Q: A lone tryptophan sits on a strand near the C terminus of this target, a D-aminoacyl-tRNA deacylase from a Gammaproteobacteria bacterium. How does the 63-residue minibinder meet the surface around it?

Target: MKLLIQRVSEASVTVESKTVASISKGVLILVGFDPLDSIEDINKLTKKLLSFKIFNDDRGRVGLSILEEKAEILIVPQVTLSVNTGKGNKPSFSQAAGPQKGLKLFNLFRDHIKDSYREAEAGIFGANMSVKLVNEGPITYWFES

Starting binder: GKELVIEYEKLKNSNPSPEEAFKLFQKFIKEIRKYKKKRIPPELKQAFAELLLSKSLQEAQNQ

The two are predicted to dock like this:
């Protein structure tokens, strides 16, 4: 399981000219699922996600977590993150979770964030998404389970 | 790392094909994994984030 996390002052997802998800101060997360990923991978990365320091404290230094800042979360499915670096000009999805498993894991990730913290805003799995954001920094993190 | 950021900036300005975007993604993921527990350069992470959000890479995953 892979997360690319960006600190944002705002972010939104548009599908067919309609906004389907929007946050203010928070994090935008691109998530990819591998074929062997399970709830254990989701639990591991959600704990790390909610506790690591990404927001500025009152001294202007990175010292607050998502939980401490009470920040919003926008998760966006990114199937390309699930692809192994093979040879060739096309993504090889033989190393990715299949569409059905990927959707199940994505929904489990949403549910686990909700159970652990608050409901996350989400993109639409399998949709052609336009993502708009303001990265506050830039500050970007890469997590792998 | 700086070579990949420069390559991305050139590709971004040239309206890349889905295949070009995916090849560059493969280079980025290999480079990022070399850092393991080390701090990944901020410019490398930022360029990777921009690539992952690009229309060209989204088109690659739809094929």
């Amino acid at each position: 399981m892979k997360l690319l996390i960006q600190r944002v002052s705002e972010a939104s997802v548009t599908v067919e000219s309609k906004t389907v998800a929007s946050i203010s101060k928070g994090v935008l997360i691109l998530v990819g699922f591998d074929p062997l990923d399970s709830i254990e991978d989701i639990n591991k990365l959600t704990k790390k996600l909610l506790s690591f320091k990404i927001f500025n404290d009152d001294r202007g230094r990175v010292g607050l977590s998502i939980l401490e800042e009470k920040a919003e979360i926008l998760i966006v499915p990114q199937v390309t993150l699930s692809v192994n670096t093979g040879k060739g000009n096309k993504p090889s999805f033989s190393q990715a979770a299949g569409p059905q498993k990927g959707l199940k894991l994505f929904n489990l990730f949403r549910d686990h964030i909700k159970d652990s913290y608050r409901e996350a805003e989400a993109g639409i799995f399998g949709a052609n998404m336009s993502v708009k954001l303001v990265n506050e920094g830039p500050i970007t993190y890469w997590f792998e389970s | 790392g700086k070579e990949l950021v420069i390559e991305y900036e050139k590709l971004k300005n040239s309206n890349p094909s889905p295949e070009e975007a995916f090849k560059l993604f493969q280079k980025f993921i290999k480079e990022i994994r070399k850092y393991k527990k080390k701090r990944i350069p901020p410019e490398l992470k930022q360029a990777f984030a921009e690539l992952l959000l690009s229309k060209s890479l989204q088109e690659a995953q739809n094929q």

A: Binder helices 2 and 3 and the loop between them surround that residue, Trp142. Helix 3 also lies across the target's sheet, while helix 4 reaches target Thr80, Phe93 and Met129. All structures and effects on binding here come from computation rather than measurement. Each mutant is built on and compared with the reference, the best design so far.

Q: What happens with p.Gln26Ser in binder helix 2 and p.Ile40Leu in the loop?

A: Computed binding goes down sharply, and the start remains the reference. Before the change, Gln26 only grazes the target's loop around Thr85, and Ile40 rests against target Trp142. The mutant cannot be placed reliably on the target, so there are no new contacts to show which replacement is responsible.

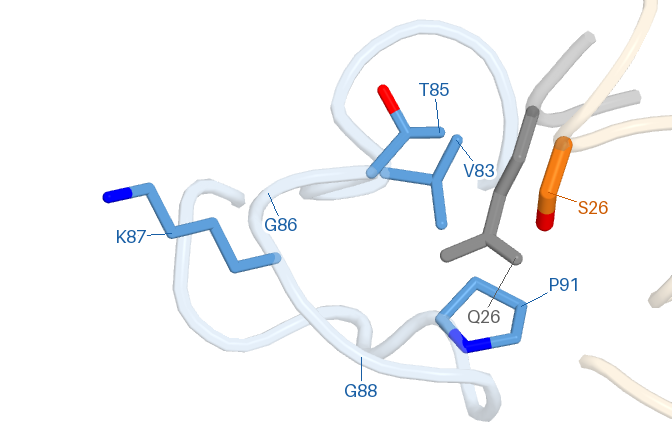
The p.Gln26Ser site near target Thr85, Gly86 and Gly88, with the old side chain gray, the new one orange and target residues blue. Throughout, dashed lines are the polar contacts of just the one model drawn; the description keeps to bonds found in a majority of the models.

Q: And p.Lys45Gly in helix 3 with p.Ala60Tyr in helix 4?

A: That is a large predicted gain, and both replacements are carried forward. Lys45 lies against target Thr140 and hydrogen-bonds to its backbone, whereas glycine hardly reaches it. Position 60 trades a faint contact with target Pro91 for one with Phe93. Elsewhere, binder Arg39 picks up target Ile139 and the Pro138 backbone, and binder Arg33 meets Trp142. Removing the lysine may let the loop settle closer, though this pair cannot separate the two effects.

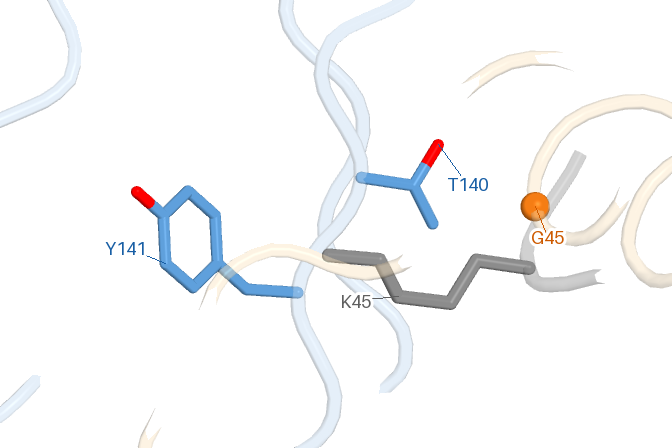
The p.Lys45Gly site beside target Thr140 and Tyr141.

Q: How about p.Phe22Ser in helix 2 with p.Arg39Ile in the loop?

A: The mutant ranks worse and is set aside. Phe22 touches target Val83, but serine finds no lasting partner. Ile39 keeps target Tyr141 while losing arginine's contact with Ile139 and its hydrogen bond to the Pro138 backbone. Either loss could account for the decline.

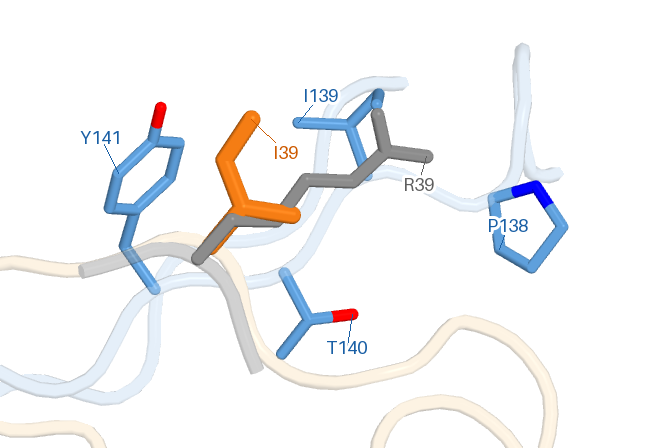
The p.Arg39Ile site along target Pro138 to Tyr141.

Q: What comes of p.Arg33Lys in helix 2 and p.Leu52Ala in helix 3?

A: Predicted binding is about the same, so the reference stays. Lys33 remains against target Glu144 without arginine's salt bridge or its contact with Trp142. Ala52 keeps the backbone hydrogen bond to target Gln78 but gives up leucine's packing against Leu30, Gln78, Thr80 and Leu81. The contacts do not explain why this costs so little.

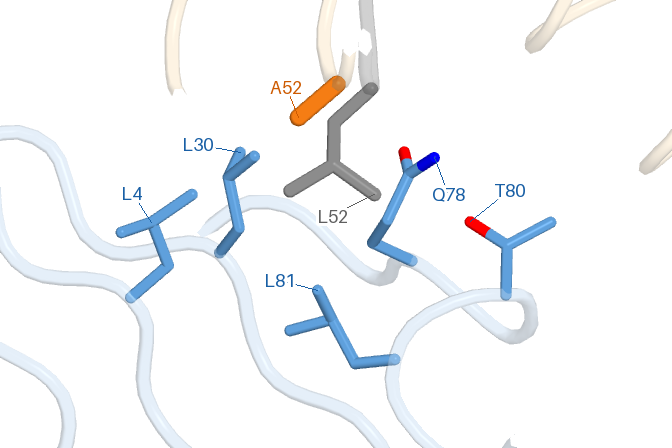
The p.Leu52Ala site among target Leu30, Gln78, Thr80 and Leu81.

Q: What does p.Tyr60Gln do alone?

A: Predicted binding is weaker, and tyrosine is retained. Glutamine actually sits more closely against target Pro91 and Phe93. However, binder Leu52 loses its hydrogen bond to target Gln78, and binder Gln58 bonds to Gln78 in place of the Met129 backbone. Tyrosine may therefore matter through how it seats the neighboring helices.

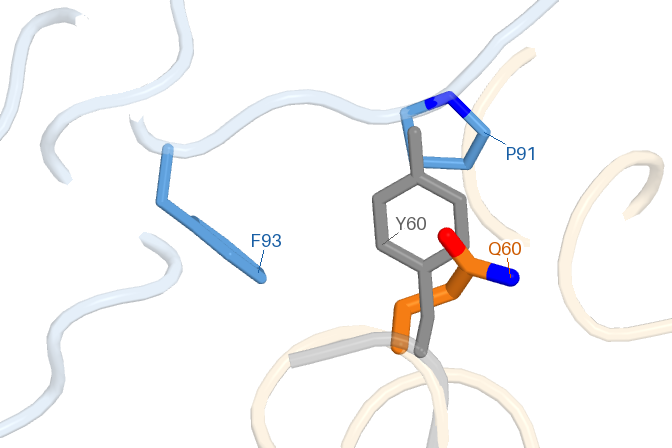
The p.Tyr60Gln site next to target Pro91 and Phe93.

Q: What about changing charges, with p.Arg39Glu in the loop and p.Gln46Lys in helix 3?

A: The score is essentially level, and neither is kept. Glu39 loses the hydrogen bond to the target's Pro138 backbone but still lies along Ile139 and Tyr141. Lys46 touches Pro138 as glutamine does. This suggests that the patch has no strict charge requirement, although the two replacements could offset each other.

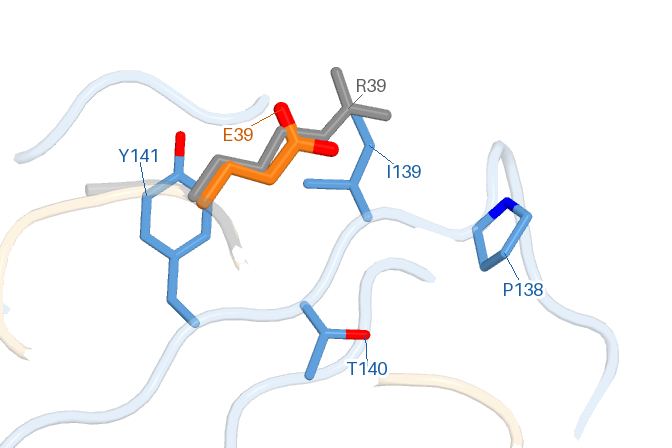
The p.Arg39Glu site facing target Pro138, Ile139 and Tyr141.

Q: How does p.Ala49Val in helix 3 fare?

A: Computed binding goes up, making this mutant the reference. Alanine only skims target Leu4 and Gln6, while valine nestles against Leu4 and Leu133. Its extra methyl groups probably fill space over the hydrophobic face of the sheet, and as the sole replacement it takes the credit.

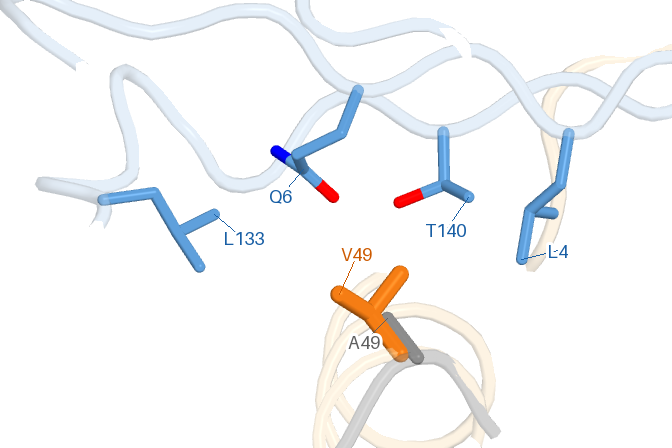
The p.Ala49Val site over target Leu4, Gln6 and Leu133.

Q: And p.Leu53Tyr in helix 3 together with p.Tyr60Pro in helix 4?

A: The pair is far inferior by the score and is dropped. Tyr53 meets the same target residues as leucine, Leu30 and Val131. Pro60 loses the contact with target Phe93 that tyrosine now makes, and binder Val49 leaves target Leu4. Proline lacks the amide hydrogen that a helix uses, and tyrosine may crowd a site suited to leucine, so either could be at fault.

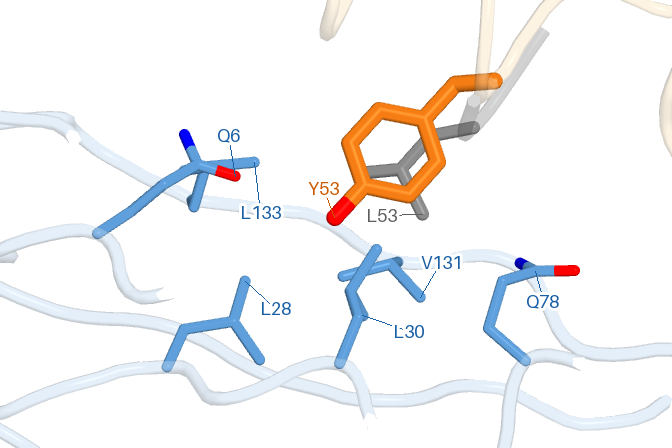
The p.Leu53Tyr site near target Leu30 and Val131.

Q: What follows from p.Lys36Arg and p.Arg39Trp, both in the loop?

A: A predicted loss follows, leaving the reference as it is. Arg36 keeps lysine's contact with target Glu144 and adds hydrogen bonds to the backbone there and at Ser145. Trp39 still covers target Ile139 and Tyr141 but lacks the bond to Pro138. The Glu39 mutant also lacks that bond and holds level, so the contacts offer no clear cause.

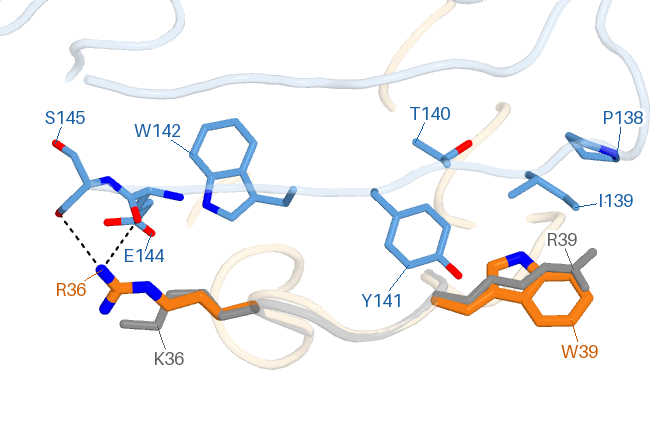
The p.Arg39Trp and p.Lys36Arg sites along target Pro138, Tyr141, Glu144 and Ser145.

Q: What is the effect of p.Ile29Asn in helix 2?

A: Computed binding hardly moves, and isoleucine stays. Asparagine has only a light touch on target Thr85 and Trp142, where isoleucine fits closely. Meanwhile, binder Lys37 gains a main-chain hydrogen bond with Trp142, which may make up for the looser packing.

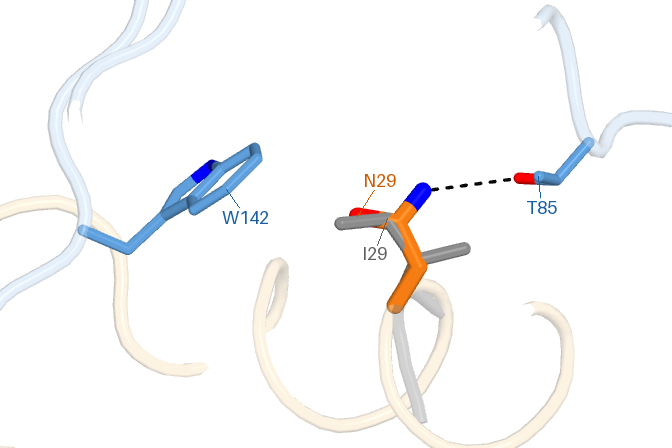
The p.Ile29Asn site by target Thr85 and Trp142.

Q: How do p.Arg39Pro in the loop and p.Leu57Phe in helix 4 compare?

A: They rank about even with the reference and are not adopted. Of arginine's target partners, proline retains only Tyr141. Phe57 leans on target Thr80 just as leucine does, so the larger ring finds nothing new.

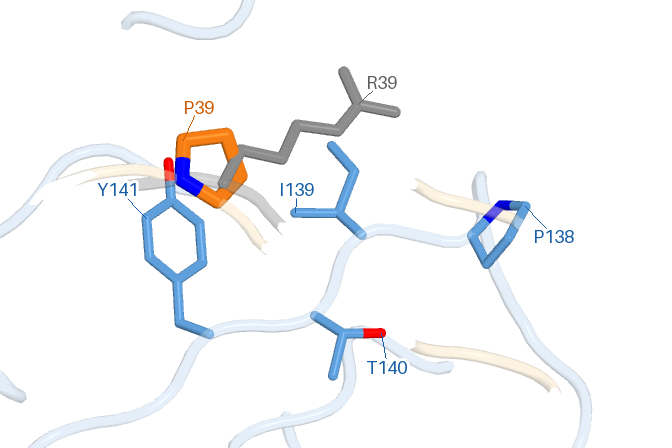
The p.Arg39Pro site beside target Pro138 to Tyr141.

Q: Suppose p.Arg39Pro comes with p.Gln46Glu instead?

A: Again there is no appreciable predicted change, and the reference holds. Pro39 keeps target Tyr141, while position 46 exchanges its contact with target Pro138 for a hydrogen bond to Asn135. Both proline mutants suggest that the arginine side chain is dispensable.

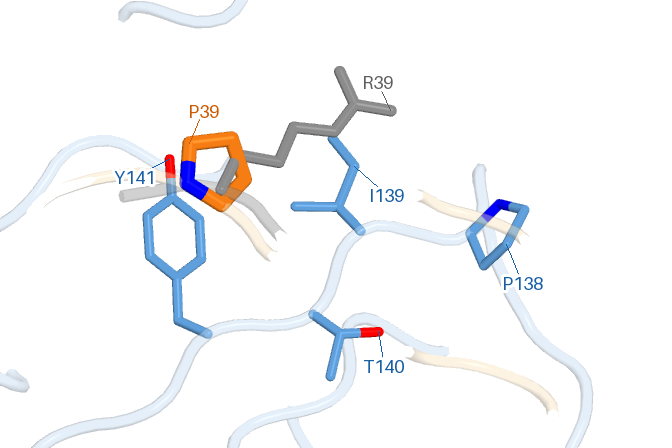
The p.Arg39Pro site with target Pro138, Ile139, Thr140 and Tyr141.

Q: What about p.Phe25Ala in helix 2 and p.Lys37Gly in the loop?

A: Predicted binding is stronger, and both enter the reference. Lys37 sits near target Lys48, a like charge; glycine removes that pairing and forms a main-chain hydrogen bond with Trp142. Ala25 gives up most of phenylalanine's contact with target Thr80 and Leu81, but binder Phe48 now reaches Leu81. Less repulsion and better backbone pairing are plausible reasons, though neither replacement is tested alone.

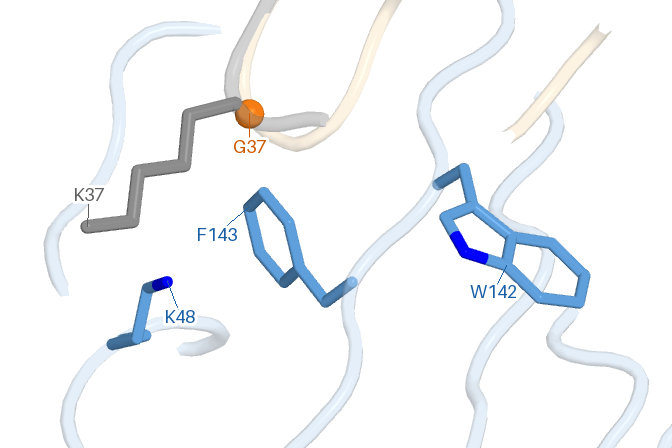
The p.Lys37Gly site near target Lys48, Trp142 and Phe143.

Q: And p.Ile32Arg in helix 2 with p.Gln61Leu in helix 4?

A: This mutant ranks worse and goes no further. Arg32 keeps isoleucine's contact with target Trp142 and forms a salt bridge to Glu144, but it approaches the target's positive Lys2, and binder Arg33 loses its own bridge. Leu61 preserves packing against target Val79 and Phe93 but cannot make glutamine's hydrogen bond to Thr80. Competing charges, the missing bond or both may be responsible.

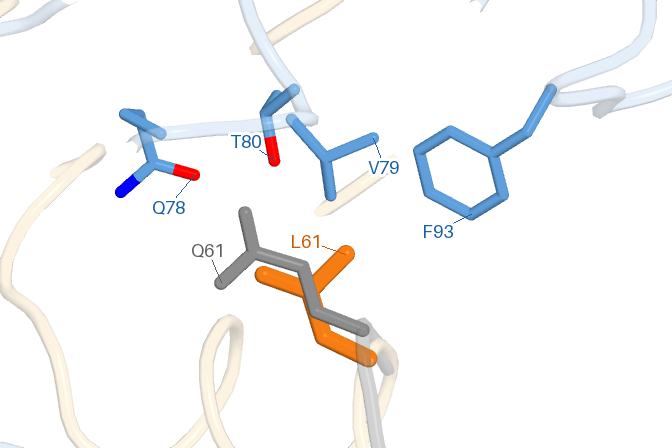
The p.Gln61Leu site among target Val79, Thr80 and Phe93.

Q: What do p.Gly37Trp and p.Ile40His do in the loop?

A: They bring a large predicted loss, so both are discarded. The main-chain bonds survive, and Trp37 adds contacts with target Leu45, Lys48, Phe143 and Glu144. His40 touches target Thr140, Tyr141 and Trp142 as isoleucine does, and also bonds to the Trp142 backbone. The added contacts leave the drop unexplained; loop strain or burial of the polar histidine is possible.

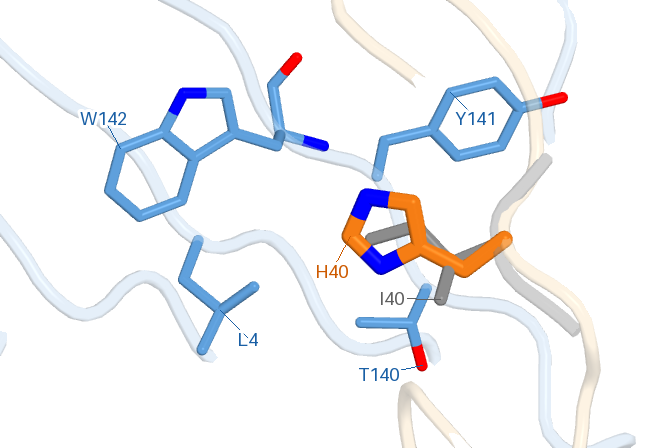
The p.Ile40His site against target Thr140, Tyr141 and Trp142.

Q: In the same loop, what about p.Lys38Tyr with p.Ile40Ser?

A: The ranking is practically unchanged, as is the choice of reference. Either residue at position 38 merely brushes target Thr140 and Tyr141. Ser40 loses isoleucine's packing against Tyr141 and Trp142, but keeps the main-chain pairing with Thr140 and adds a hydrogen bond to that backbone, perhaps in compensation.

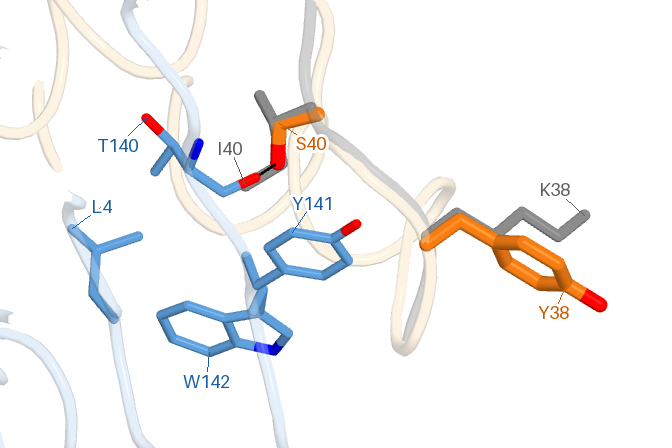
The p.Ile40Ser and p.Lys38Tyr sites beside target Thr140, Tyr141 and Trp142.

Q: How does p.Phe22Tyr in helix 2 fare with p.Leu52Met in helix 3?

A: Predicted binding is similar, and neither is taken up. Tyr22 holds target Thr80 and Val83 but loses phenylalanine's contacts with Pro91, Ser92 and Phe93. Met52 swaps target Leu30 for Leu4 and retains leucine's other partners. Both replacements are conservative, which may be why they are tolerated.

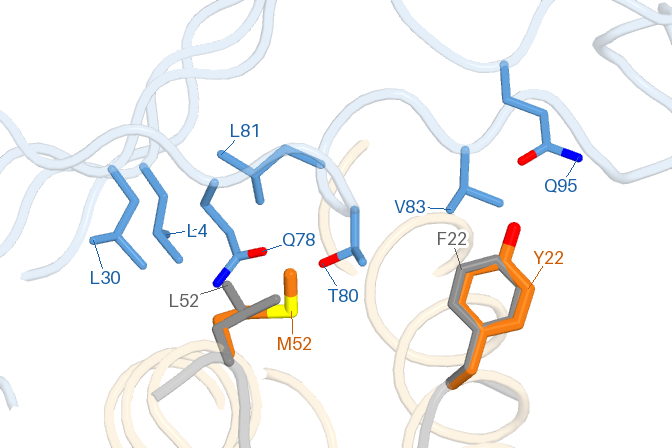
The p.Leu52Met and p.Phe22Tyr sites near target Leu4, Leu30, Thr80 and Val83.

Q: Which design ranks best overall?

A: It is the one carrying p.Phe25Ala, p.Lys37Gly, p.Lys45Gly, p.Ala49Val and p.Ala60Tyr. It is far superior to the start by the score, and its interface is predicted with confidence.

Best binder: GKELVIEYEKLKNSNPSPEEAFKLAQKFIKEIRKYKGKRIPPELGQAFVELLLSKSLQEYQNQ

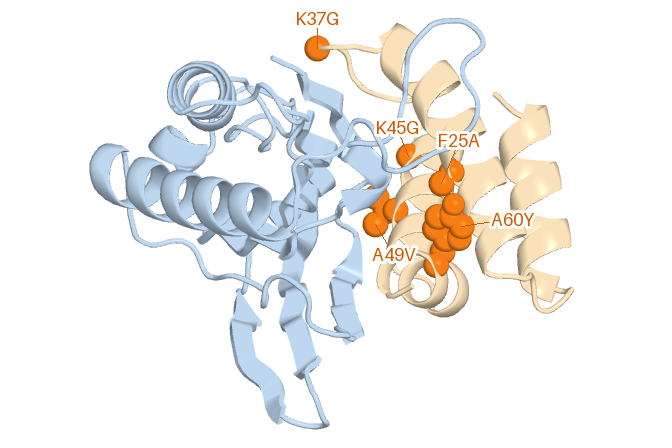
The whole final complex, with the target pale blue, the binder pale orange and side chains that differ from the start as orange spheres.

Q: What does this target want from a binder?

A: The predictions favor hydrophobic side chains on helix 3, where binder Phe48, Val49, Leu52 and Leu53 cover target Leu4, Leu30, Leu81, Val131 and Leu133. Valine over alanine at 49 and tyrosine over glutamine at 60 are the preferences shown by single replacements. Less directly, the predictions support an aromatic residue at binder position 22, near target Val83, and a hydrogen-bonding one at 61, near target Thr80.

Around target Trp142, they favor a loop that pairs with the strand through the backbones of binder Gly37 and Ile40, with glycine at 45 nearby. Binder Ile29, Ile32 and Arg33 pack against the tryptophan, though 29 and 33 tolerate some change, as do 39, 46 and 52.

What to avoid is inferred from paired replacements: proline in helix 4, tyrosine at 53, extra positive charge near target Lys2 or Lys48, and tryptophan in the loop. Position 40 calls for particular care, since leucine and histidine there each accompany a large predicted loss, while serine does not.